Mutating a minibinder against a Shouchella DUF2199 protein

The target is a DUF2199 domain-containing protein from Shouchella.

Target sequence: MKQEGYYCHECKTFHEELPFSYVTEAPIYFYNMDEEERKKRFYLKDNVCMLDKEHFFVNGIIPIYVKELDVDFYWGVWVSLSKESYYKVKKRRRLGFIEPMFGWLSTEIPIYPDTVNLKTKVHYQAGEELPIIELEPTDHPLALEYEHGISLARVEEIAHLLCEIQ

Starting minibinder: MNIGFLRLILRRLRGKYTPEIRTSEDEDTETIEYYFRPPGTKYKAVVTVVRRKEDGRIVGLTFSIRLVRE

All structures and changes in binding described here are computed predictions, and none has been checked by experiment.

1. The binder mutations Tyr17→Trp and Pro38→Val are predicted to hurt binding badly. In the starting design, our first baseline, loop residue Tyr17 hydrogen-bonds to the side chain and backbone of target Asp70, while Pro38 grazes target Val71. Tryptophan is bulkier and lacks the hydroxyl, and valine may loosen the proline's loop. The candidate cannot be placed reliably on the target, so both explanations are guesses. The baseline stays.

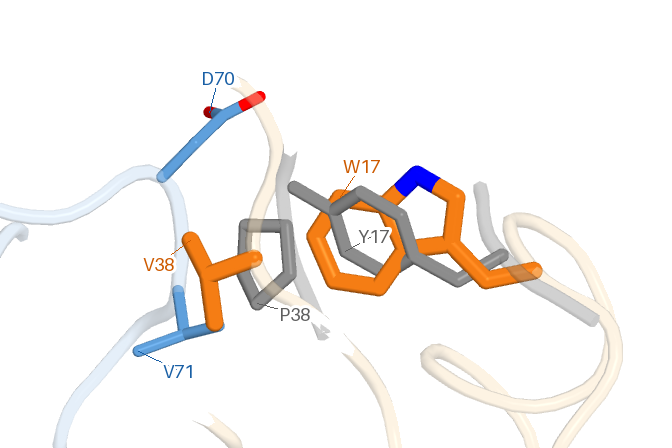
Tyr17→Trp and Pro38→Val overlaid on the baseline pose near target Asp70 and Val71, with old side chains gray, new ones orange and target residues blue. In every panel, a dashed line is a polar contact in that particular model; the text follows the consensus of the predictions, so the two can differ.

2. Owing to Arg7→Asn, Arg11→Lys, Arg12→Trp and Leu67→Ser, the modelled complex weakens. In the baseline's helix 1, Arg7 forms a salt bridge with target Glu129, and Arg11 pairs with target Glu128 and hydrogen-bonds to the Gly127 backbone. Binder Arg12 and Leu67 make only glancing contacts. No dependable pose emerges, but removing arginines from beside an acidic loop is a plausible cost. Nothing is kept.

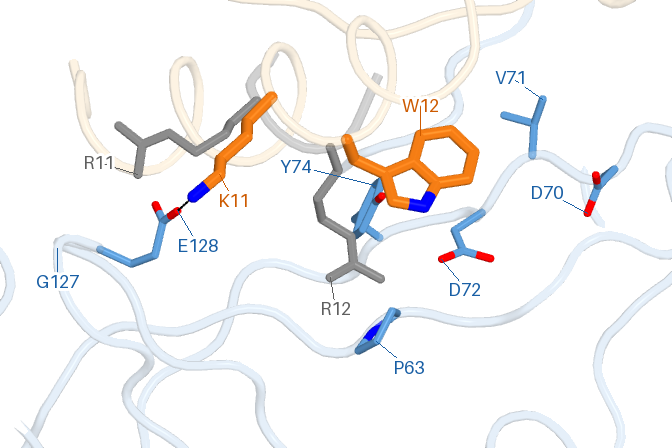
Arg12→Trp and Arg11→Lys, with target Asp72, Tyr74, Gly127 and Glu128.

3. Next come Gly4→Trp, Ile9→Tyr and Leu67→Arg. Predicted verdict: a large loss. On helix 1, Gly4 lies just within reach of target Asn47, Glu129 and Leu130, and Ile9 rests against target Tyr74. Leu67, on strand 4, brushes target Glu4. The new aromatic rings may crowd the helix off the surface, though the pose is too uncertain to show it. The baseline stands.

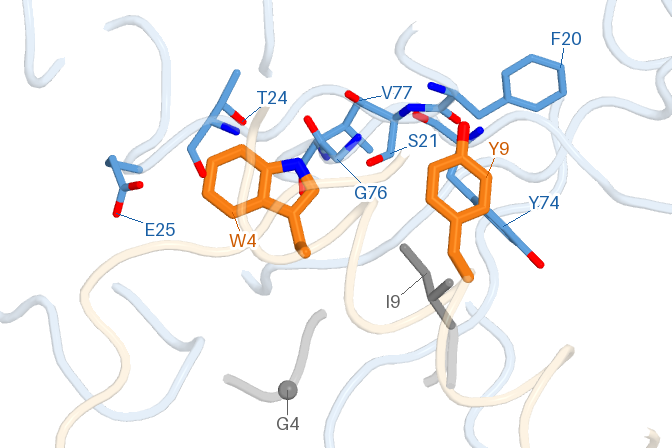
Ile9→Tyr and Gly4→Trp overlaid on the baseline pose, with target Phe20, Ser21, Tyr74 and Gly76.

4. Carrying Asn2→Arg, Phe5→Ala, Tyr17→Pro and Ser64→Gln, the predicted complex appears far less stable than the baseline. Phe5 normally reaches from helix 1 to target Ser21, Val23, Ile61, Gly76 and Leu130, a largely nonpolar patch that alanine could hardly cover. Binder Asn2, Tyr17 and Ser64 hydrogen-bond to target Asn47, Asp70 and Glu17, respectively. With so much disturbed and no trustworthy pose, no single mutation takes the blame, and all are dropped.

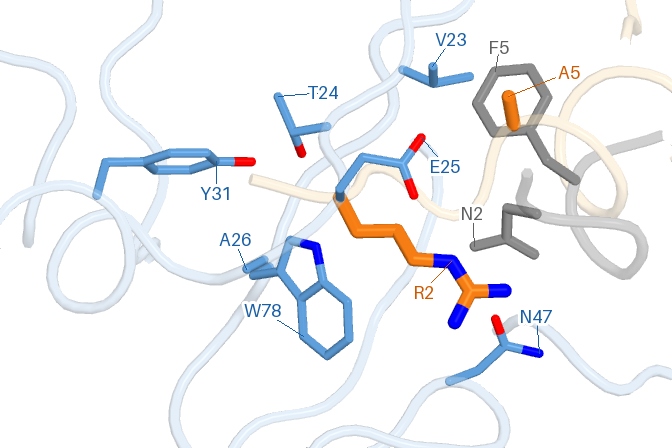
Phe5→Ala and Asn2→Arg overlaid on the baseline pose, with target Val23, Tyr31, Asn47 and Trp78.

5. Arg12→Phe with Ser64→Asn seems to hurt predicted binding. On helix 1, Phe12 settles against target Tyr74 and Ile132, which the arginine only skimmed, and binder Asn2 gains contact with target Leu130. On strand 4, Asn64 lies against target Glu17 and Leu18 but loses the serine's hydrogen bond to Glu17. That bond, or the positive charge near target Asp72, may be worth more than the added packing. Neither mutation is kept.

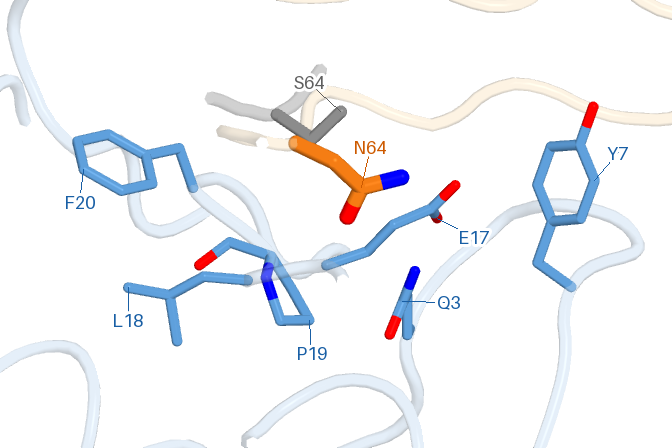
Ser64→Asn, with target Glu17, Leu18, Pro19 and Phe20.

6. Owing to Phe63→Tyr alone, the modelled complex strengthens. This strand 4 residue keeps its backbone pairing with target Phe20, and its ring still sits against Phe20 and Tyr74. The added hydroxyl reaches the backbone of target Asp72, which probably explains the gain: a hydrogen bond is added with the aromatic packing largely preserved. Contact with target Ser21 fades, as does that between binder Leu8 and target Leu130, while binder Leu67 meets target Gly5. This becomes the baseline.

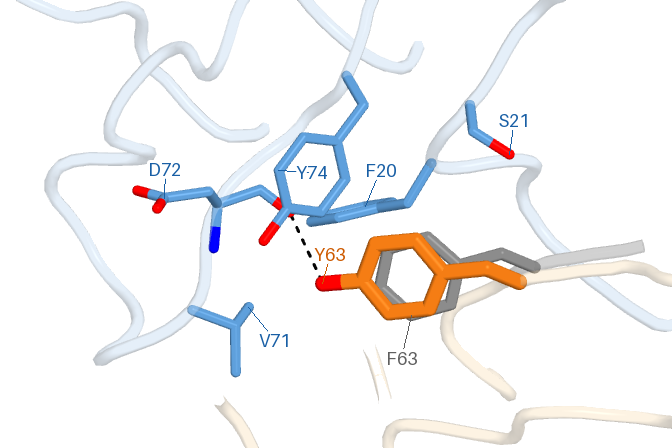
Phe63→Tyr, with target Phe20, Ser21, Asp72 and Tyr74.

7. This candidate combines Lys16→Met, Tyr17→Trp, Ser64→Pro and Leu67→Phe. Predicted verdict: a heavy loss. In the baseline, Lys16 forms a salt bridge and Tyr17 a hydrogen bond with target Asp70, Ser64 bonds to target Glu17, and Leu67 touches target Gly5. The mutations remove those polar groups, and proline may distort the strand that pairs with the target. There is no reliable structure to check this against, and the baseline holds.

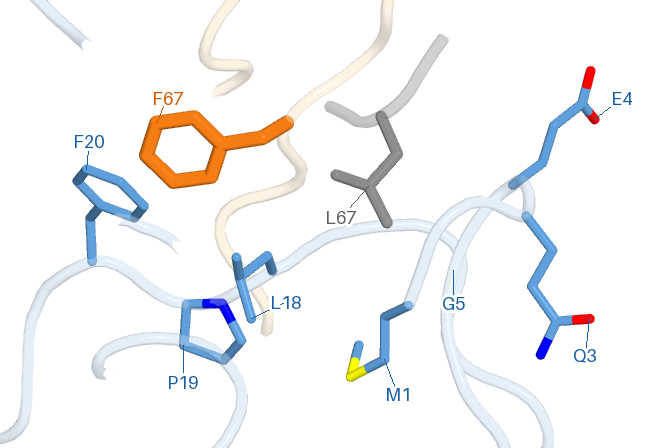
Leu67→Phe overlaid on the baseline pose, with target Glu4, Gly5 and Leu18.

8. Carrying Leu8→Gln and Ile65→Val, the computed complex appears more stable than the baseline. Leu8, on helix 1, contacts target Ile61 and Ile132. Glutamine keeps the Ile61 contact, lies along target Glu128 and Leu130, and hydrogen-bonds to Glu128 and the Leu130 backbone. On strand 4, Val65 preserves the backbone pairing with target Leu18 and the contacts with Phe20 and Leu69. The new hydrogen bonds are a plausible cause, although neither mutation is tested alone. Both carry forward.

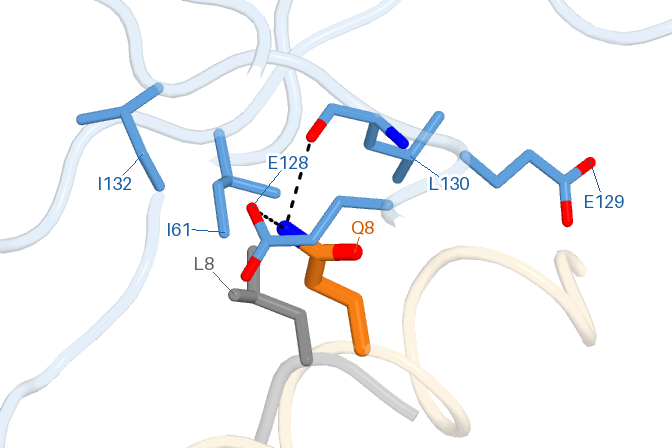
Leu8→Gln, with target Ile61, Glu128, Leu130 and Ile132.

9. Phe5→Met and Ile9→Tyr, both on helix 1, are expected to hurt binding severely. Of the broad target patch under Phe5, methionine retains only Val23 and Leu130. Tyr9 stays against target Tyr74 and adds a hydrogen bond to Ser21, while binder Pro38 loses target Leu69. Tyr9 also appears in candidate 3, so its bulk may be displacing the neighbouring side chain at position 5. The baseline is unchanged.

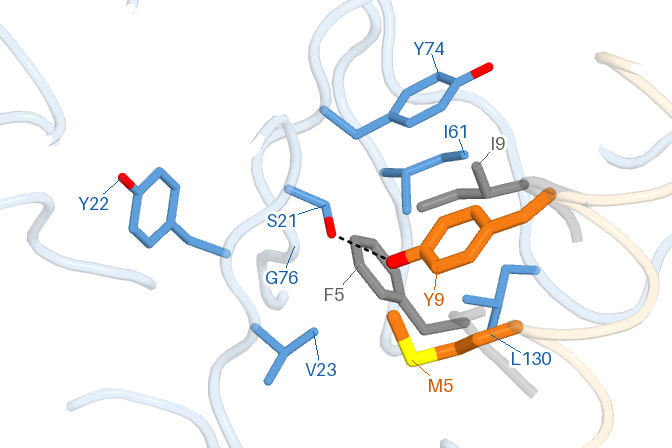
Phe5→Met and Ile9→Tyr, with target Ser21, Val23, Ile61, Tyr74 and Leu130.

10. With Glu70→Asn, the modelled complex stays about as stable as before. The binder's last residue has no lasting target contact as glutamate and only brushes target Lys2 as asparagine. A loose chain end probably contributes little either way, and the mutation is not adopted.

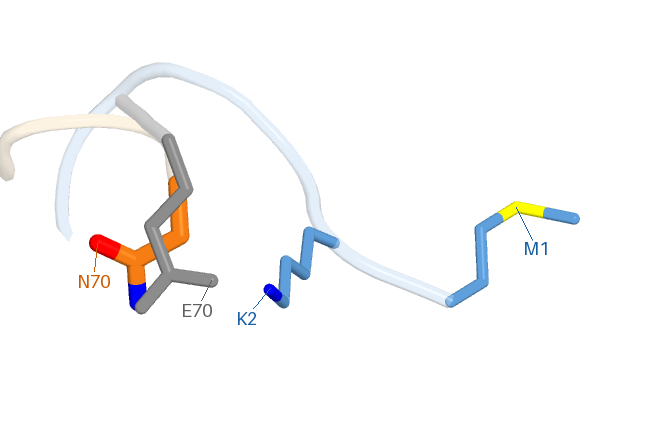
Glu70→Asn, with target Met1 and Lys2.

11. Now take Lys16→Leu, Pro38→Lys, Thr41→Ile and Ser64→Val. Predicted verdict: a loss. Leu16 gives up the lysine's salt bridge and hydrogen bond to target Asp70. Lys38 forms its own salt bridge to Asp70, but loop positions 38 and 41 both lose their close fit against target Leu69. Val64 touches target Glu17 and Leu18 without the serine's hydrogen bond. The replacement salt bridge apparently cannot cover these costs, so the baseline stays.

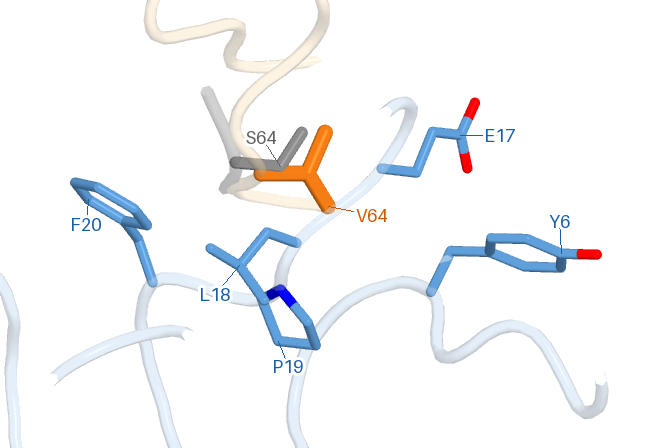
Ser64→Val, with target Tyr6, Glu17, Leu18 and Pro19.

12. Carrying Phe5→Leu, Gln8→His and Leu67→Glu, the predicted complex appears more stable than the baseline. Leu5 covers less than phenylalanine, touching just target Ile61 and Tyr74. His8 sits against Ile61 and hydrogen-bonds to both target Tyr74 and Glu128, while Glu67 pairs its backbone with target Gly5. Binder Tyr17 loses its hydrogen bonds to target Asp70. A smaller residue at position 5 may make room for the histidine ring, but the contributions cannot be separated. All three enter the baseline.

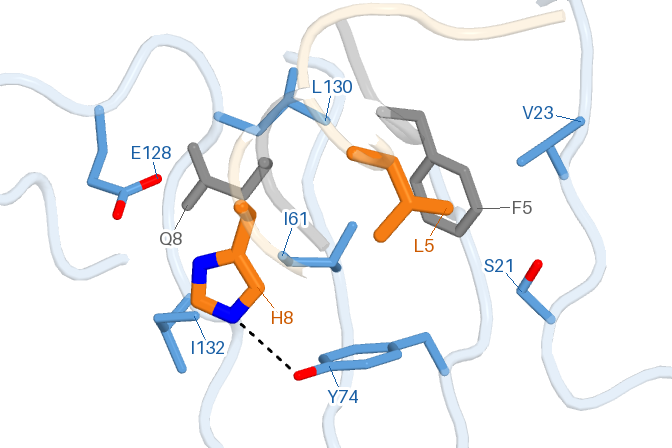
Phe5→Leu and Gln8→His, with target Val23, Ile61, Tyr74 and Glu128.

13. Asn2→Pro, Leu5→Met, Tyr17→Phe and Asp28→Glu together seem to help predicted binding. Pro2 trades a hydrogen bond to target Asn47 for nonpolar contact with Leu130. Met5 keeps target Ile61 and Tyr74 and also reaches Val23. Tyr17 has only marginal contacts by now, whereas Phe17 rests on target Val71. Loop position 28 stays out of the interface. Better hydrophobic coverage is the likely reason, and all four carry forward. Methionine at position 5 is evidently acceptable beside His8 and Ile9, which suggests that its neighbours matter in candidate 9.

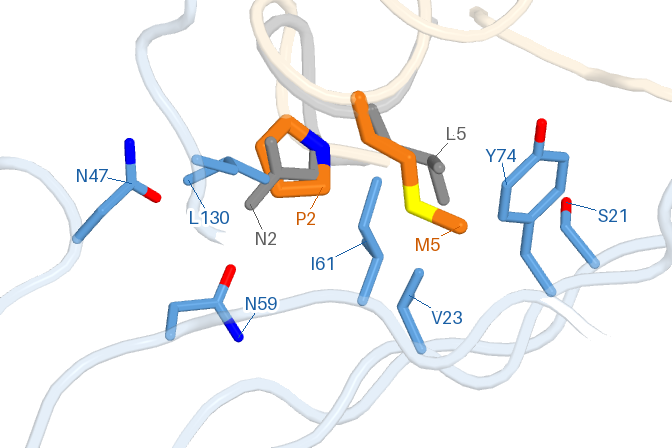
Leu5→Met and Asn2→Pro, with target Val23, Asn47, Ile61, Tyr74 and Leu130.

14. Owing to Pro2→Ile, Leu13→His and Glu70→Asp, the modelled complex weakens sharply. Ile2 lets go of target Leu130, and on helix 1 the more polar His13 only grazes target Val71, where leucine fits closely. Binder position 70 remains free. Binder Met1 picks up target Val23 and Asn59, but Arg11 loses its salt bridge to target Glu128. Losing nonpolar contacts near both ends may unsettle the helix. The baseline is retained.

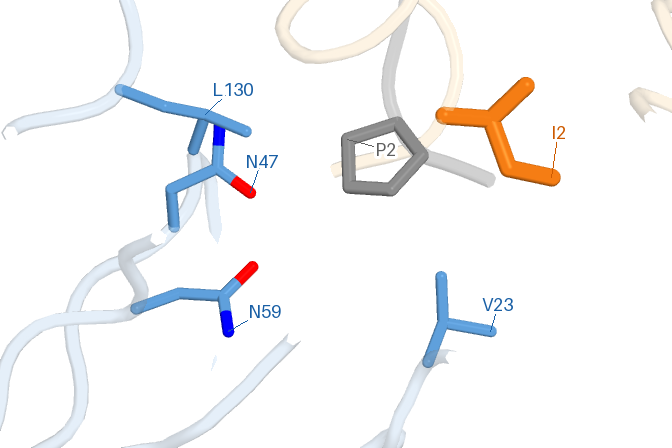
Pro2→Ile, with target Val23, Asn47, Asn59 and Leu130.

15. Here the mutations are Arg51→Tyr and Glu70→Asn. Predicted verdict: neutral. Neither position 51, on strand 3, nor the binder's C-terminus holds a steady target contact before or after, which fits the result of candidate 10. Neither mutation is kept.

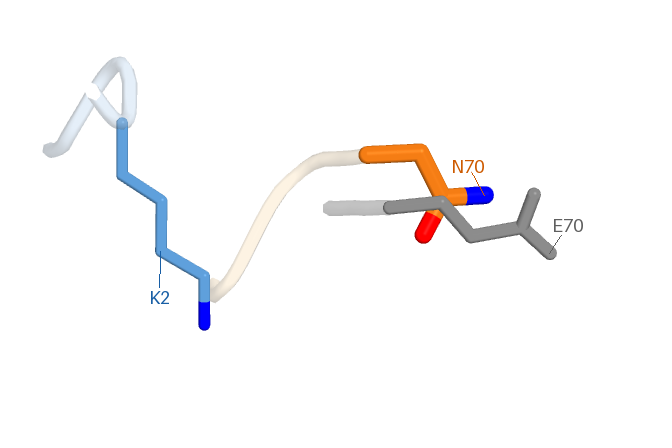
Glu70→Asn, with target Lys2.

16. Carrying Pro2→Ser and Lys44→Ala, the computed complex appears about as stable as the baseline. Ser2 keeps only a faint touch on target Leu130, and Ala44, on strand 3, loses the salt bridge to target Glu4. The contacts alone would suggest a loss, so these interactions may simply be dispensable. This also shifts suspicion in candidate 14 toward His13. The baseline does not change.

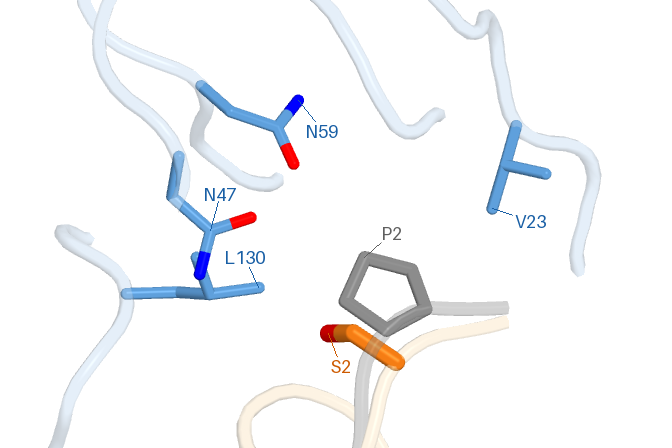
Pro2→Ser, with target Val23, Asn47, Asn59 and Leu130.

17. Leu13→Ser with Thr41→Asp is predicted to hurt binding greatly. In the baseline, Leu13 leans on target Val71 and loop residue Thr41 on target Leu69. Serine is probably too small and polar to replace leucine, and aspartate would put negative charge near target Glu68 and Asp70. No reliable pose is available to confirm either idea, and both mutations are discarded.

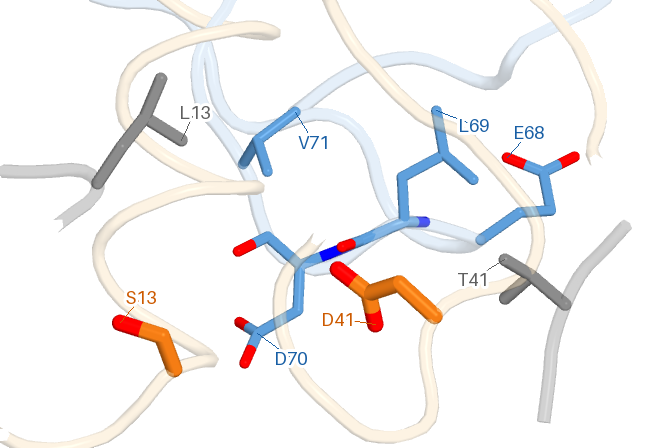
Thr41→Asp and Leu13→Ser overlaid on the baseline pose, with target Glu68, Leu69, Asp70 and Val71.

The best design overall is candidate 13, which has a confidently modelled interface and is predicted to bind far better than the start. It differs from the starting binder by Asn2→Pro, Phe5→Met, Leu8→His, Tyr17→Phe, Asp28→Glu, Phe63→Tyr, Ile65→Val and Leu67→Glu.

Final sequence: MPIGMLRHILRRLRGKFTPEIRTSEDEETETIEYYFRPPGTKYKAVVTVVRRKEDGRIVGLTYSVREVRE

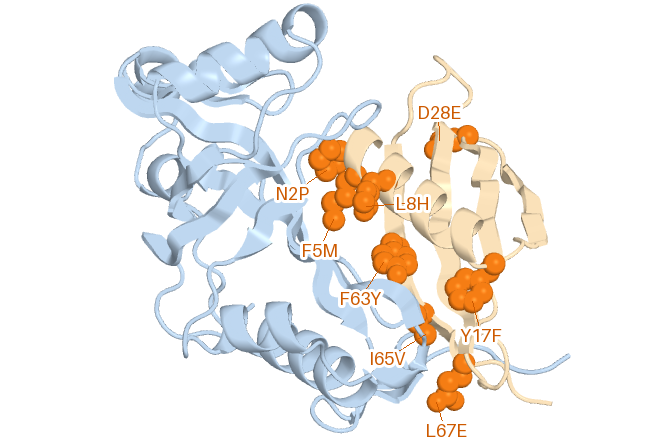
The whole final complex, with the target pale blue, the binder pale orange and the side chains that differ from the start as orange spheres.

The predictions favor a binder that holds this target with both strand 4 and helix 1. On the strand, positions 63 and 65 pair with the backbone of target Phe20 and Leu18. Tyrosine at 63 is the best-supported choice, being the only gain traced to a single mutation: it offers a ring to target Phe20 and Tyr74 and a hydroxyl to the Asp72 backbone. Position 65 suits a branched hydrophobic residue such as valine. Binder Ser64 and Arg66 engage target Glu17, and every candidate that replaces the serine fares worse, though always alongside other mutations.

On the helix, the favored combination is a sizeable hydrophobic residue such as methionine at 5, a side chain that both packs and hydrogen-bonds, such as histidine, at 8, and isoleucine at 9. Together they cover target Val23, Ile61 and Tyr74. Binder Leu13 and Phe17 give target Val71 nonpolar partners, while Pro38, Thr41 and Tyr43 surround target Leu69. The acidic residues around these patches favor positive charge, with binder Arg11, Arg12 and Lys16 meeting target Glu128, Asp72 and Asp70.

The warnings all come from combined mutations, so they are less certain. The predictions disfavor tyrosine at binder position 9, alanine at 5, polar residues at 13, tryptophan at 17, aspartate at 41, proline in the pairing strand and removal of the helix's positive charges. Positions 44, 51 and 70 seem indifferent to the substitutions tried, and position 2 accepts serine about as well as proline.